Scientist: The target is a RelE/ParE family toxin of a type II toxin-antitoxin system from Brevundimonas sp.

Target sequence: MRRIEWSERAADQLEAAMDWYGERNPDYADVLTDRILETLTALATRPIGRPGERDGTFEKRVLRTPYLLIFALDEDELKVLRLFHLSQDRSEWTQGMDEPQA

Starting nanobody, numbered sequentially along the chain: QVQLQESGGGLVQAGGSLRLSCAASGTTSRILTMGWYRQAPGKEREFVATIFITGKTDYADSVKGRFTISRDNAKNTVYLQMNSLKPEDTAVYYCAVGSSYPTRNAGKYDYWGQGTQVTVSS

Predicted starting complex, target first:
Amino acid sequence: MRRIEWSERAADQLEAAMDWYGERNPDYADVLTDRILETLTALATRPIGRPGERDGTFEKRVLRTPYLLIFALDEDELKVLRLFHLSQDRSEWTQGMDEPQA
Amino acid sequence: QVQLQESGGGLVQAGGSLRLSCAASGTTSRILTMGWYRQAPGKEREFVATIFITGKTDYADSVKGRFTISRDNAKNTVYLQMNSLKPEDTAVYYCAVGSSYPTRNAGKYDYWGQGTQVTVSS
Repeated sequence: MRRIEWSERAADQLEAAMDWYGERNPDYADVLTDRILETLTALATRPIGRPGERDGTFEKRVLRTPYLLIFALDEDELKVLRLFHLSQDRSEWTQGMDEPQA
Repeated sequence: QVQLQESGGGLVQAGGSLRLSCAASGTTSRILTMGWYRQAPGKEREFVATIFITGKTDYADSVKGRFTISRDNAKNTVYLQMNSLKPEDTAVYYCAVGSSYPTRNAGKYDYWGQGTQVTVSS
């Protein structure tokens, strides 16, 4: 089972989502967090995801949420690179302008 | 299942320092928030500090400026550096972890350590 690491950007994206929902719909904020972590726990055991838009990355939809996880794998680690809301503009990521490990 | 092990407690004179550690083991993939609580004899358990996976911190007013919480995400370990200790800091200190956004509400923490005694003599 791989260890989960969060990039700085992905952790900030999670915090922003939890802040936004925590103010507006706290019960859903808990549900969202549980689904994200359940997905990551499953990926850490069996990394089944689609190849991502950038080399060496993968993506996985968080079922029953509007969120997409972007991650990378090595021997011991699953690193969460991004957590995007599906309505979010991802052009900087797709075009390789963002630092992938930040 | 997450297991928590605190260490670093002990007896120290007022004005002294201690560093507490709490290592999490088991299924740690769900840990987002780590924190410290304390309980003195005859008192209710009180919030001390929390730290989120981003490094965002929160402190009780009684410890702000004297205590520093930190974490090592690779080791799943949280630390509490306690400086300028006072006799009123004497308590059993508990580590807590959860998958919620940081909160002072102890009910939001899923796993708790057994506690480590800190005694500050005058």

All structures and binding outcomes here are computed, not measured.

How does mutating the binder's serine 29 to leucine and serine 100 to tryptophan affect the thermodynamic favorability of binding?

Colleague: It is predicted to fall sharply. Ser29 lies against target Ile4 and hydrogen-bonds to target Thr41, while Ser100 only grazes target Met18. The variant has no reliable placement, so the effects of added bulk and lost hydroxyls are unclear.

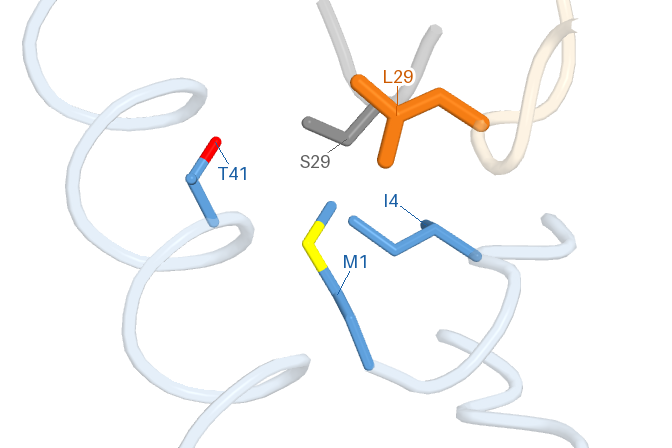
Serine 29 to leucine near target Met1, Ile4 and Thr41, with the old side chain gray, the new one orange and target residues blue. These views use one predicted model apiece and draw its polar contacts as dashes; the text counts only contacts that most of the models share.

Scientist: True or false: relative to the running best, isoleucine 53 to leucine with serine 99 to proline would favor binding.

Colleague: False; the pair is predicted to disfavor it. Leu53 keeps the contact with target Trp6 and adds Leu37, but Pro99 gives up serine's faint contacts. The binder shifts, and despite gains elsewhere, its Leu32 leaves target Leu14 and its Phe52 leaves target Glu15 and Met18. Those losses may outweigh the gains.

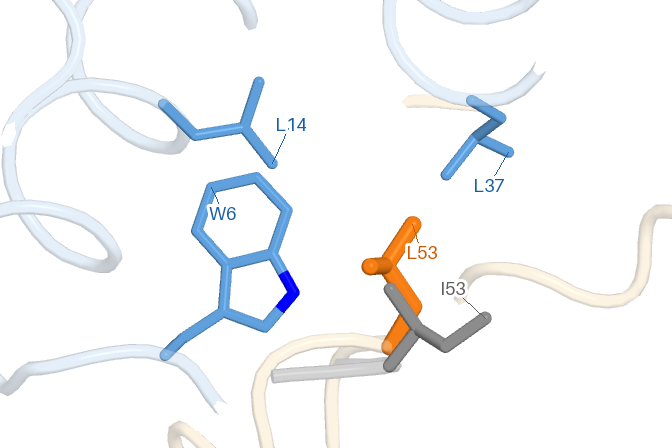
Isoleucine 53 to leucine near target Trp6, Leu14 and Leu37, with the old binder overlaid on the new pose.

Scientist: Would the variant with serine 29 to methionine, threonine 54 to valine and tyrosine 101 to glutamine bind less well?

Colleague: Yes, less well, by prediction. The original residues hydrogen-bond to target Thr41, Glu15 and Asp19, respectively. Methionine and valine lack hydroxyls, which could matter, but the variant's position is too uncertain to tell.

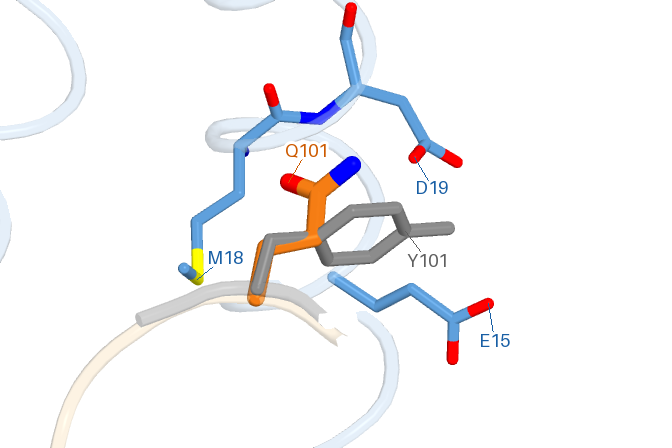
Tyrosine 101 to glutamine, overlaid on the earlier pose, near target Glu15, Met18 and Asp19.

Scientist: With arginine 30 to asparagine, isoleucine 53 to tyrosine and tyrosine 101 to phenylalanine, does the binder become less sticky?

Colleague: Yes, it is modelled as far less sticky, with no dependable pose. Asparagine cannot reproduce Arg30's salt bridge to target Asp34, phenylalanine lacks a hydroxyl to offer target Asp19, and tyrosine adds bulk where Ile53 meets target Trp6. Any of these could contribute.

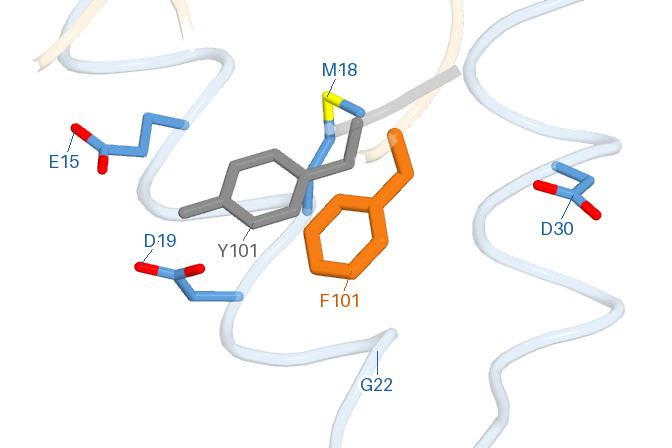
Tyrosine 101 to phenylalanine near target Glu15, Met18 and Asp19.

Scientist: What do serine 29 to aspartate and tyrosine 101 to tryptophan do to affinity?

Colleague: They greatly lower predicted affinity, and the new contacts are unresolved. A charge may be unwelcome beside the target's nonpolar Ile4, and tryptophan may not match tyrosine's fit against target Met18 and Asp19.

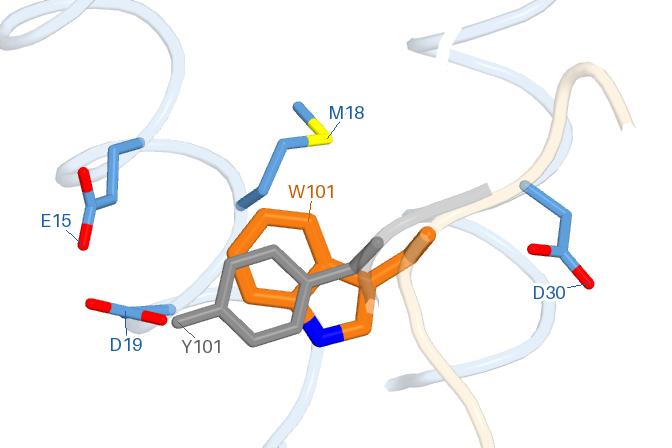
Tyrosine 101 to tryptophan near target Glu15, Met18, Asp19 and Asp30.

Scientist: Does the binder bind better with arginine 30 to isoleucine and tyrosine 101 to asparagine?

Colleague: No, predicted binding is worse, so the starting design remains the running best. The mutations remove the charge that pairs with target Asp34 and the ring resting on target Met18. No trustworthy structure shows what replaces those contacts.

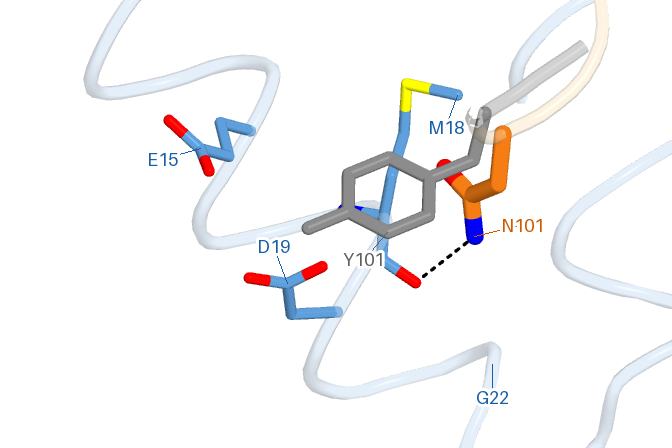
Tyrosine 101 to asparagine near target Glu15, Met18, Asp19 and Gly22.

Scientist: How does tyrosine 101 to threonine alone affect the favorability of binding?

Colleague: It goes up in the prediction, making this the running best. Thr101 keeps the hydrogen bond to target Asp19 and the contact with Met18, and also meets Glu15. The binder shifts: its Arg30 gains a salt bridge to target Asp30 and its Thr54 reaches target Trp6, though its Leu32 leaves target Leu14 and Leu37. The smaller side chain may allow a better overall seating.

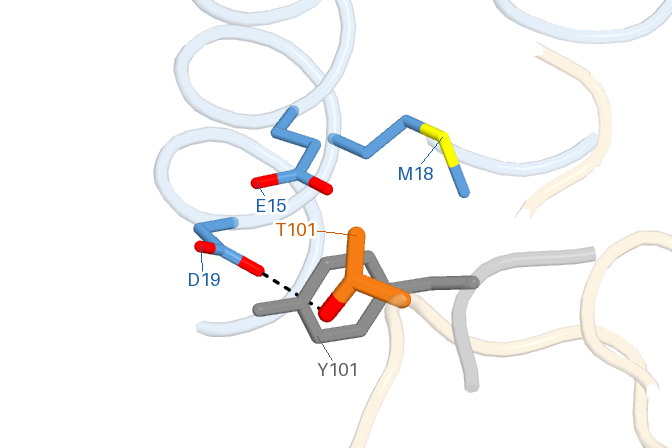
Tyrosine 101 to threonine near target Glu15, Met18 and Asp19.

Scientist: True or false: adding arginine 30 to tyrosine would favor binding.

Colleague: False; it is expected to disfavor binding strongly, and no clear pose emerges. In the running best, binder Arg30 forms salt bridges with target Asp30 and Asp34. Neutral tyrosine cannot, so lost charge pairing, a poorly fitting ring or both may be responsible.

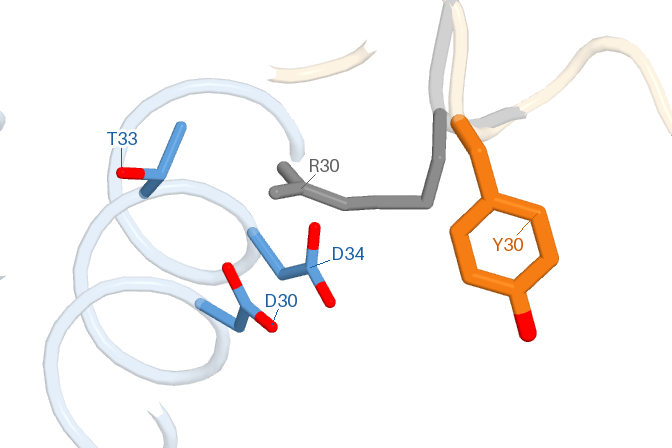
Arginine 30 to tyrosine, overlaid on the earlier pose, near target Asp30, Thr33 and Asp34.

Scientist: Would the variant pairing arginine 30 to tyrosine with serine 100 to arginine bind less well than the running best?

Colleague: Yes, far less well, as computed. Where Ser100 only brushes target Met18, Arg100 forms a salt bridge with target Asp30 and a hydrogen bond to the backbone of target Pro26. But Tyr30 merely rests against target Asp34, and the new arginine apparently cannot compensate.

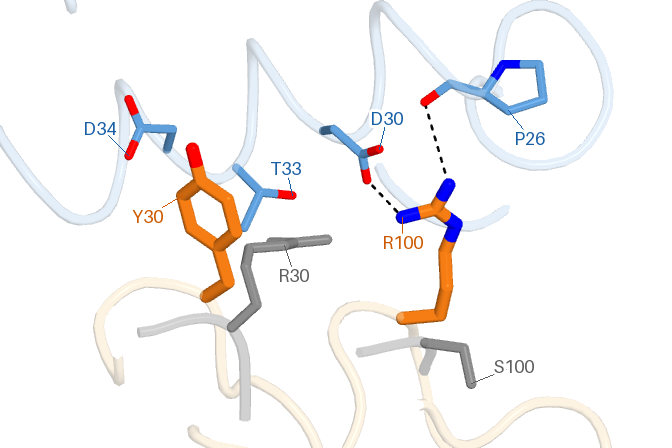
Arginine 30 to tyrosine and serine 100 to arginine near target Pro26, Asp30, Thr33 and Asp34.

Scientist: With leucine 32 to threonine, isoleucine 53 to leucine and threonine 101 to tryptophan, does the binder become less sticky?

Colleague: Yes, much less sticky by prediction, with no settled placement. In the running best, Leu32 and Thr101 both lean on target Met18, while Ile53 skims target Trp6 and Leu37. Less nonpolar surface at 32 or crowding at 101 might spoil that fit.

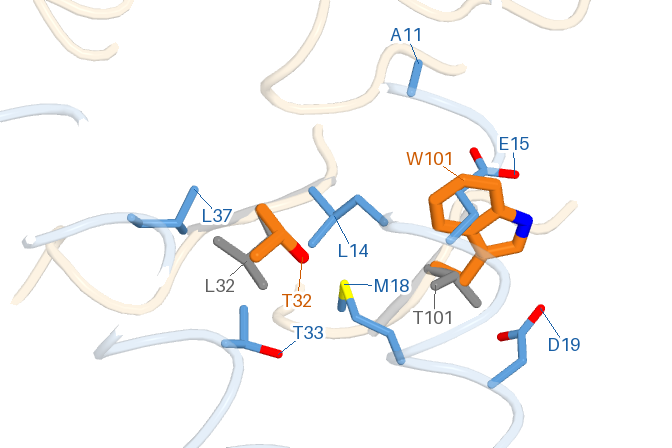
Threonine 101 to tryptophan and leucine 32 to threonine, overlaid on the earlier pose, near target Leu14, Glu15, Met18, Asp19 and Leu37.

Scientist: What does serine 99 to phenylalanine do to affinity?

Colleague: It lowers computed affinity steeply. Ser99 makes only glancing contact with target Met18, and the variant cannot be placed reliably, so contacts do not explain this. Perhaps the ring distorts the binder's CDR3 loop.

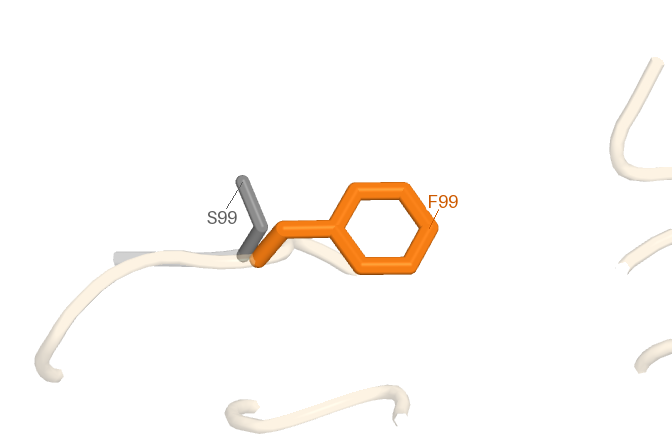
Serine 99 to phenylalanine, overlaid on the earlier pose, with no target residue close enough to draw.

Scientist: Is binding better with threonine 54 to serine, serine 100 to arginine and threonine 101 back to tyrosine?

Colleague: Yes, it is predicted to be better, and this becomes the running best. Arg100 replaces a marginal contact with salt bridges to target Asp30 and Asp34. Ser54 trades contact with target Trp6 for a hydrogen bond to Glu15, and Tyr101 keeps the bond to target Asp19. As the binder shifts, its Ser29 regains target Ile4 and its Leu32 regains target Leu14, while its Arg30 releases target Asp30. The new charge pairing plausibly helps, but no mutation can take sole credit.

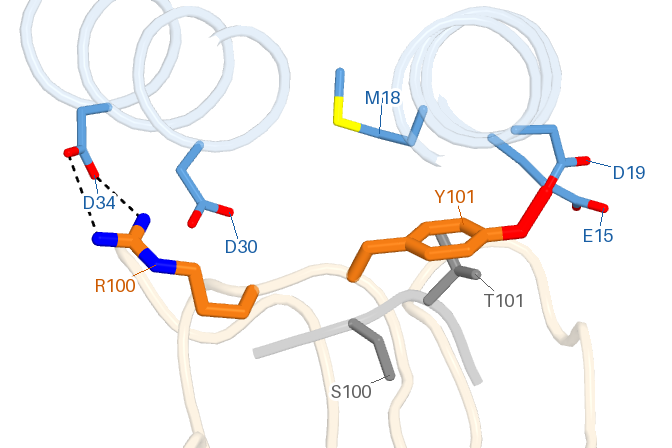
Threonine 101 to tyrosine and serine 100 to arginine near target Glu15, Met18, Asp19, Asp30 and Asp34.

Scientist: How is the favorability of binding affected by arginine 30 to asparagine, serine 99 to threonine and arginine 100 to threonine?

Colleague: It drops greatly in the model. Asn30 contacts target Glu5 and hydrogen-bonds to the backbone of target Trp6, while Thr99 and Thr100 hardly reach the target. The arginines' salt bridges to target Asp30 and Asp34 are gone, which probably leaves that acidic patch poorly matched.

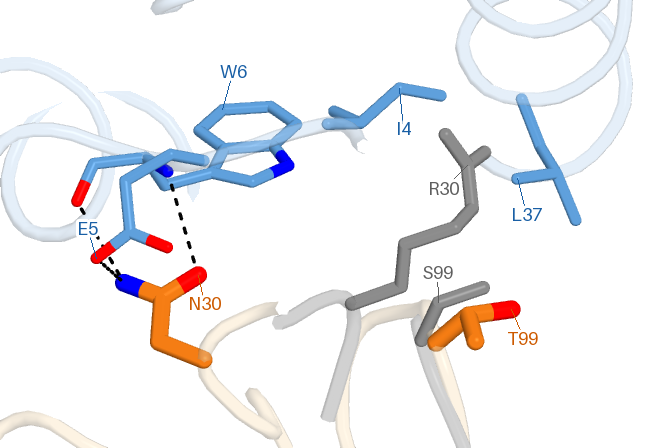
Arginine 30 to asparagine and serine 99 to threonine near target Ile4, Glu5, Trp6 and Leu37, with the old binder overlaid on the new pose.

Scientist: True or false: leucine 32 to tyrosine would favor binding.

Colleague: False; predicted binding is far weaker, with no credible pose. Binder Leu32 nestles against target Trp6, Leu14 and Leu37. Tyrosine is probably too large, or its hydroxyl too polar, for that hydrophobic patch.

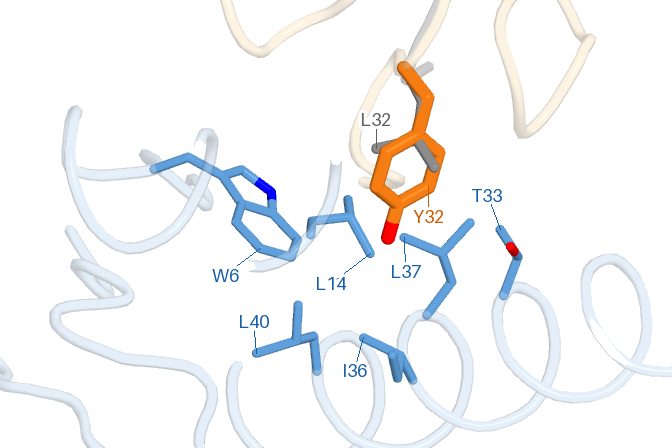
Leucine 32 to tyrosine, overlaid on the earlier pose, near target Trp6, Leu14, Thr33 and Leu37.

Scientist: Would the variant with serine 29 to alanine, leucine 32 to methionine and phenylalanine 52 to valine bind less well?

Colleague: Yes, it is expected to bind far less well. Ala29 loses target Ile4. Met32 touches target Thr33 and Leu37 but loses Trp6 and Leu14, and Val52 lacks phenylalanine's hold on target Leu14 and Glu15. Binder Arg100 also loses its salt bridge to target Asp30, suggesting a broadly loosened interface.

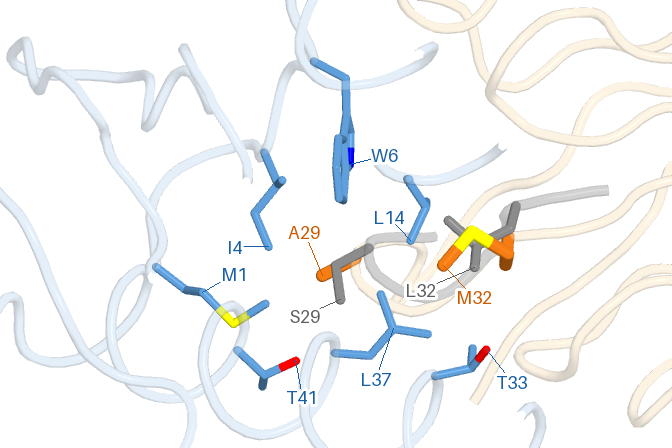
Leucine 32 to methionine and serine 29 to alanine near target Ile4, Trp6, Leu14, Thr33 and Leu37.

Scientist: With arginine 30 to glycine and tyrosine 101 to glycine, does the binder become less sticky?

Colleague: No, it is predicted to become stickier, and both mutations are kept. The glycines scarcely touch the target, giving up Arg30's salt bridge to target Asp34 and Tyr101's hydrogen bond to target Asp19. However, binder Leu32 now meets target Thr33, the backbone of binder Ser99 hydrogen-bonds to that threonine, and binder Arg100 bonds to the backbone of target Asp30. Less bulk or more flexibility may let the loops settle, with Arg100 still serving the acidic patch.

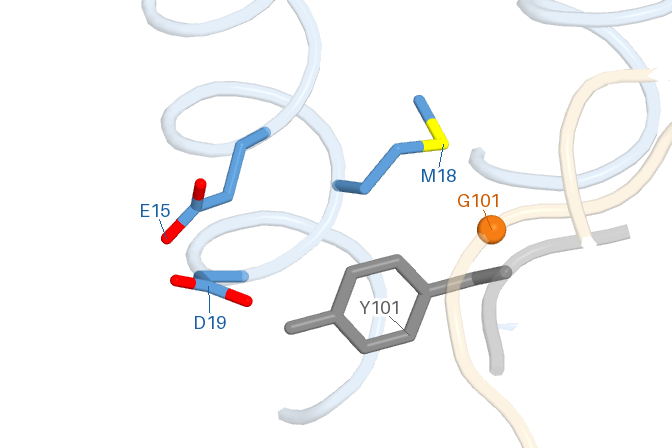
Tyrosine 101 to glycine near target Glu15, Met18 and Asp19.

Scientist: Which design is best overall?

Colleague: That last variant, which has a confidently modelled interface and is predicted to bind far better than the start. It carries arginine 30 to glycine, threonine 54 to serine, serine 100 to arginine and tyrosine 101 to glycine.

Final sequence: QVQLQESGGGLVQAGGSLRLSCAASGTTSGILTMGWYRQAPGKEREFVATIFISGKTDYADSVKGRFTISRDNAKNTVYLQMNSLKPEDTAVYYCAVGSRGPTRNAGKYDYWGQGTQVTVSS

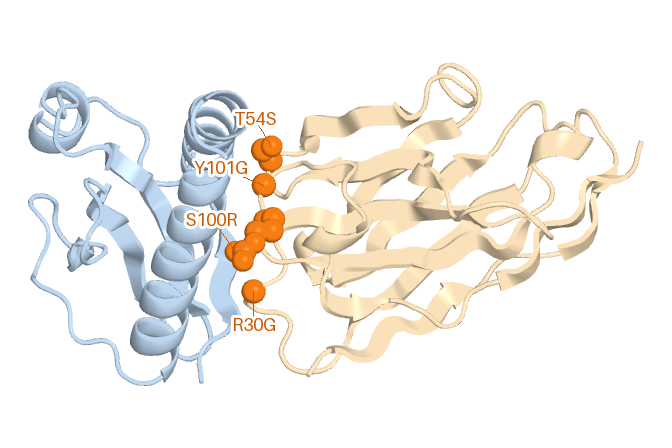
The final complex, with the target pale blue, the binder pale orange and side chains that differ from the start as orange spheres.

Scientist: What does this target want from a binder?

Colleague: The predictions favor a snug hydrophobic center: binder Leu32 against target Trp6, Leu14, Thr33 and Leu37, supported by Phe52 on target Leu14 and Glu15, Ile53 on target Trp6 and Pro102 on target Met18.

Around it, they favor positive or hydrogen-bonding partners for the target's acids. Binder Arg100 pairs with target Asp30 and Asp34, Lys108 with target Asp30, Lys56 with target Asp19, and Ser54 with target Glu15. Small residues suit the neighboring binder positions: serine at 29 and 99, and glycine at 30 and 101, though those glycines appear only together and alongside Arg100.

The predictions disfavor tyrosine at 30 or 32 and phenylalanine at 99. Less certainly, because the evidence comes from combined mutations, they argue against thinning the hydrophobic center or leaving target Asp30 and Asp34 without an arginine.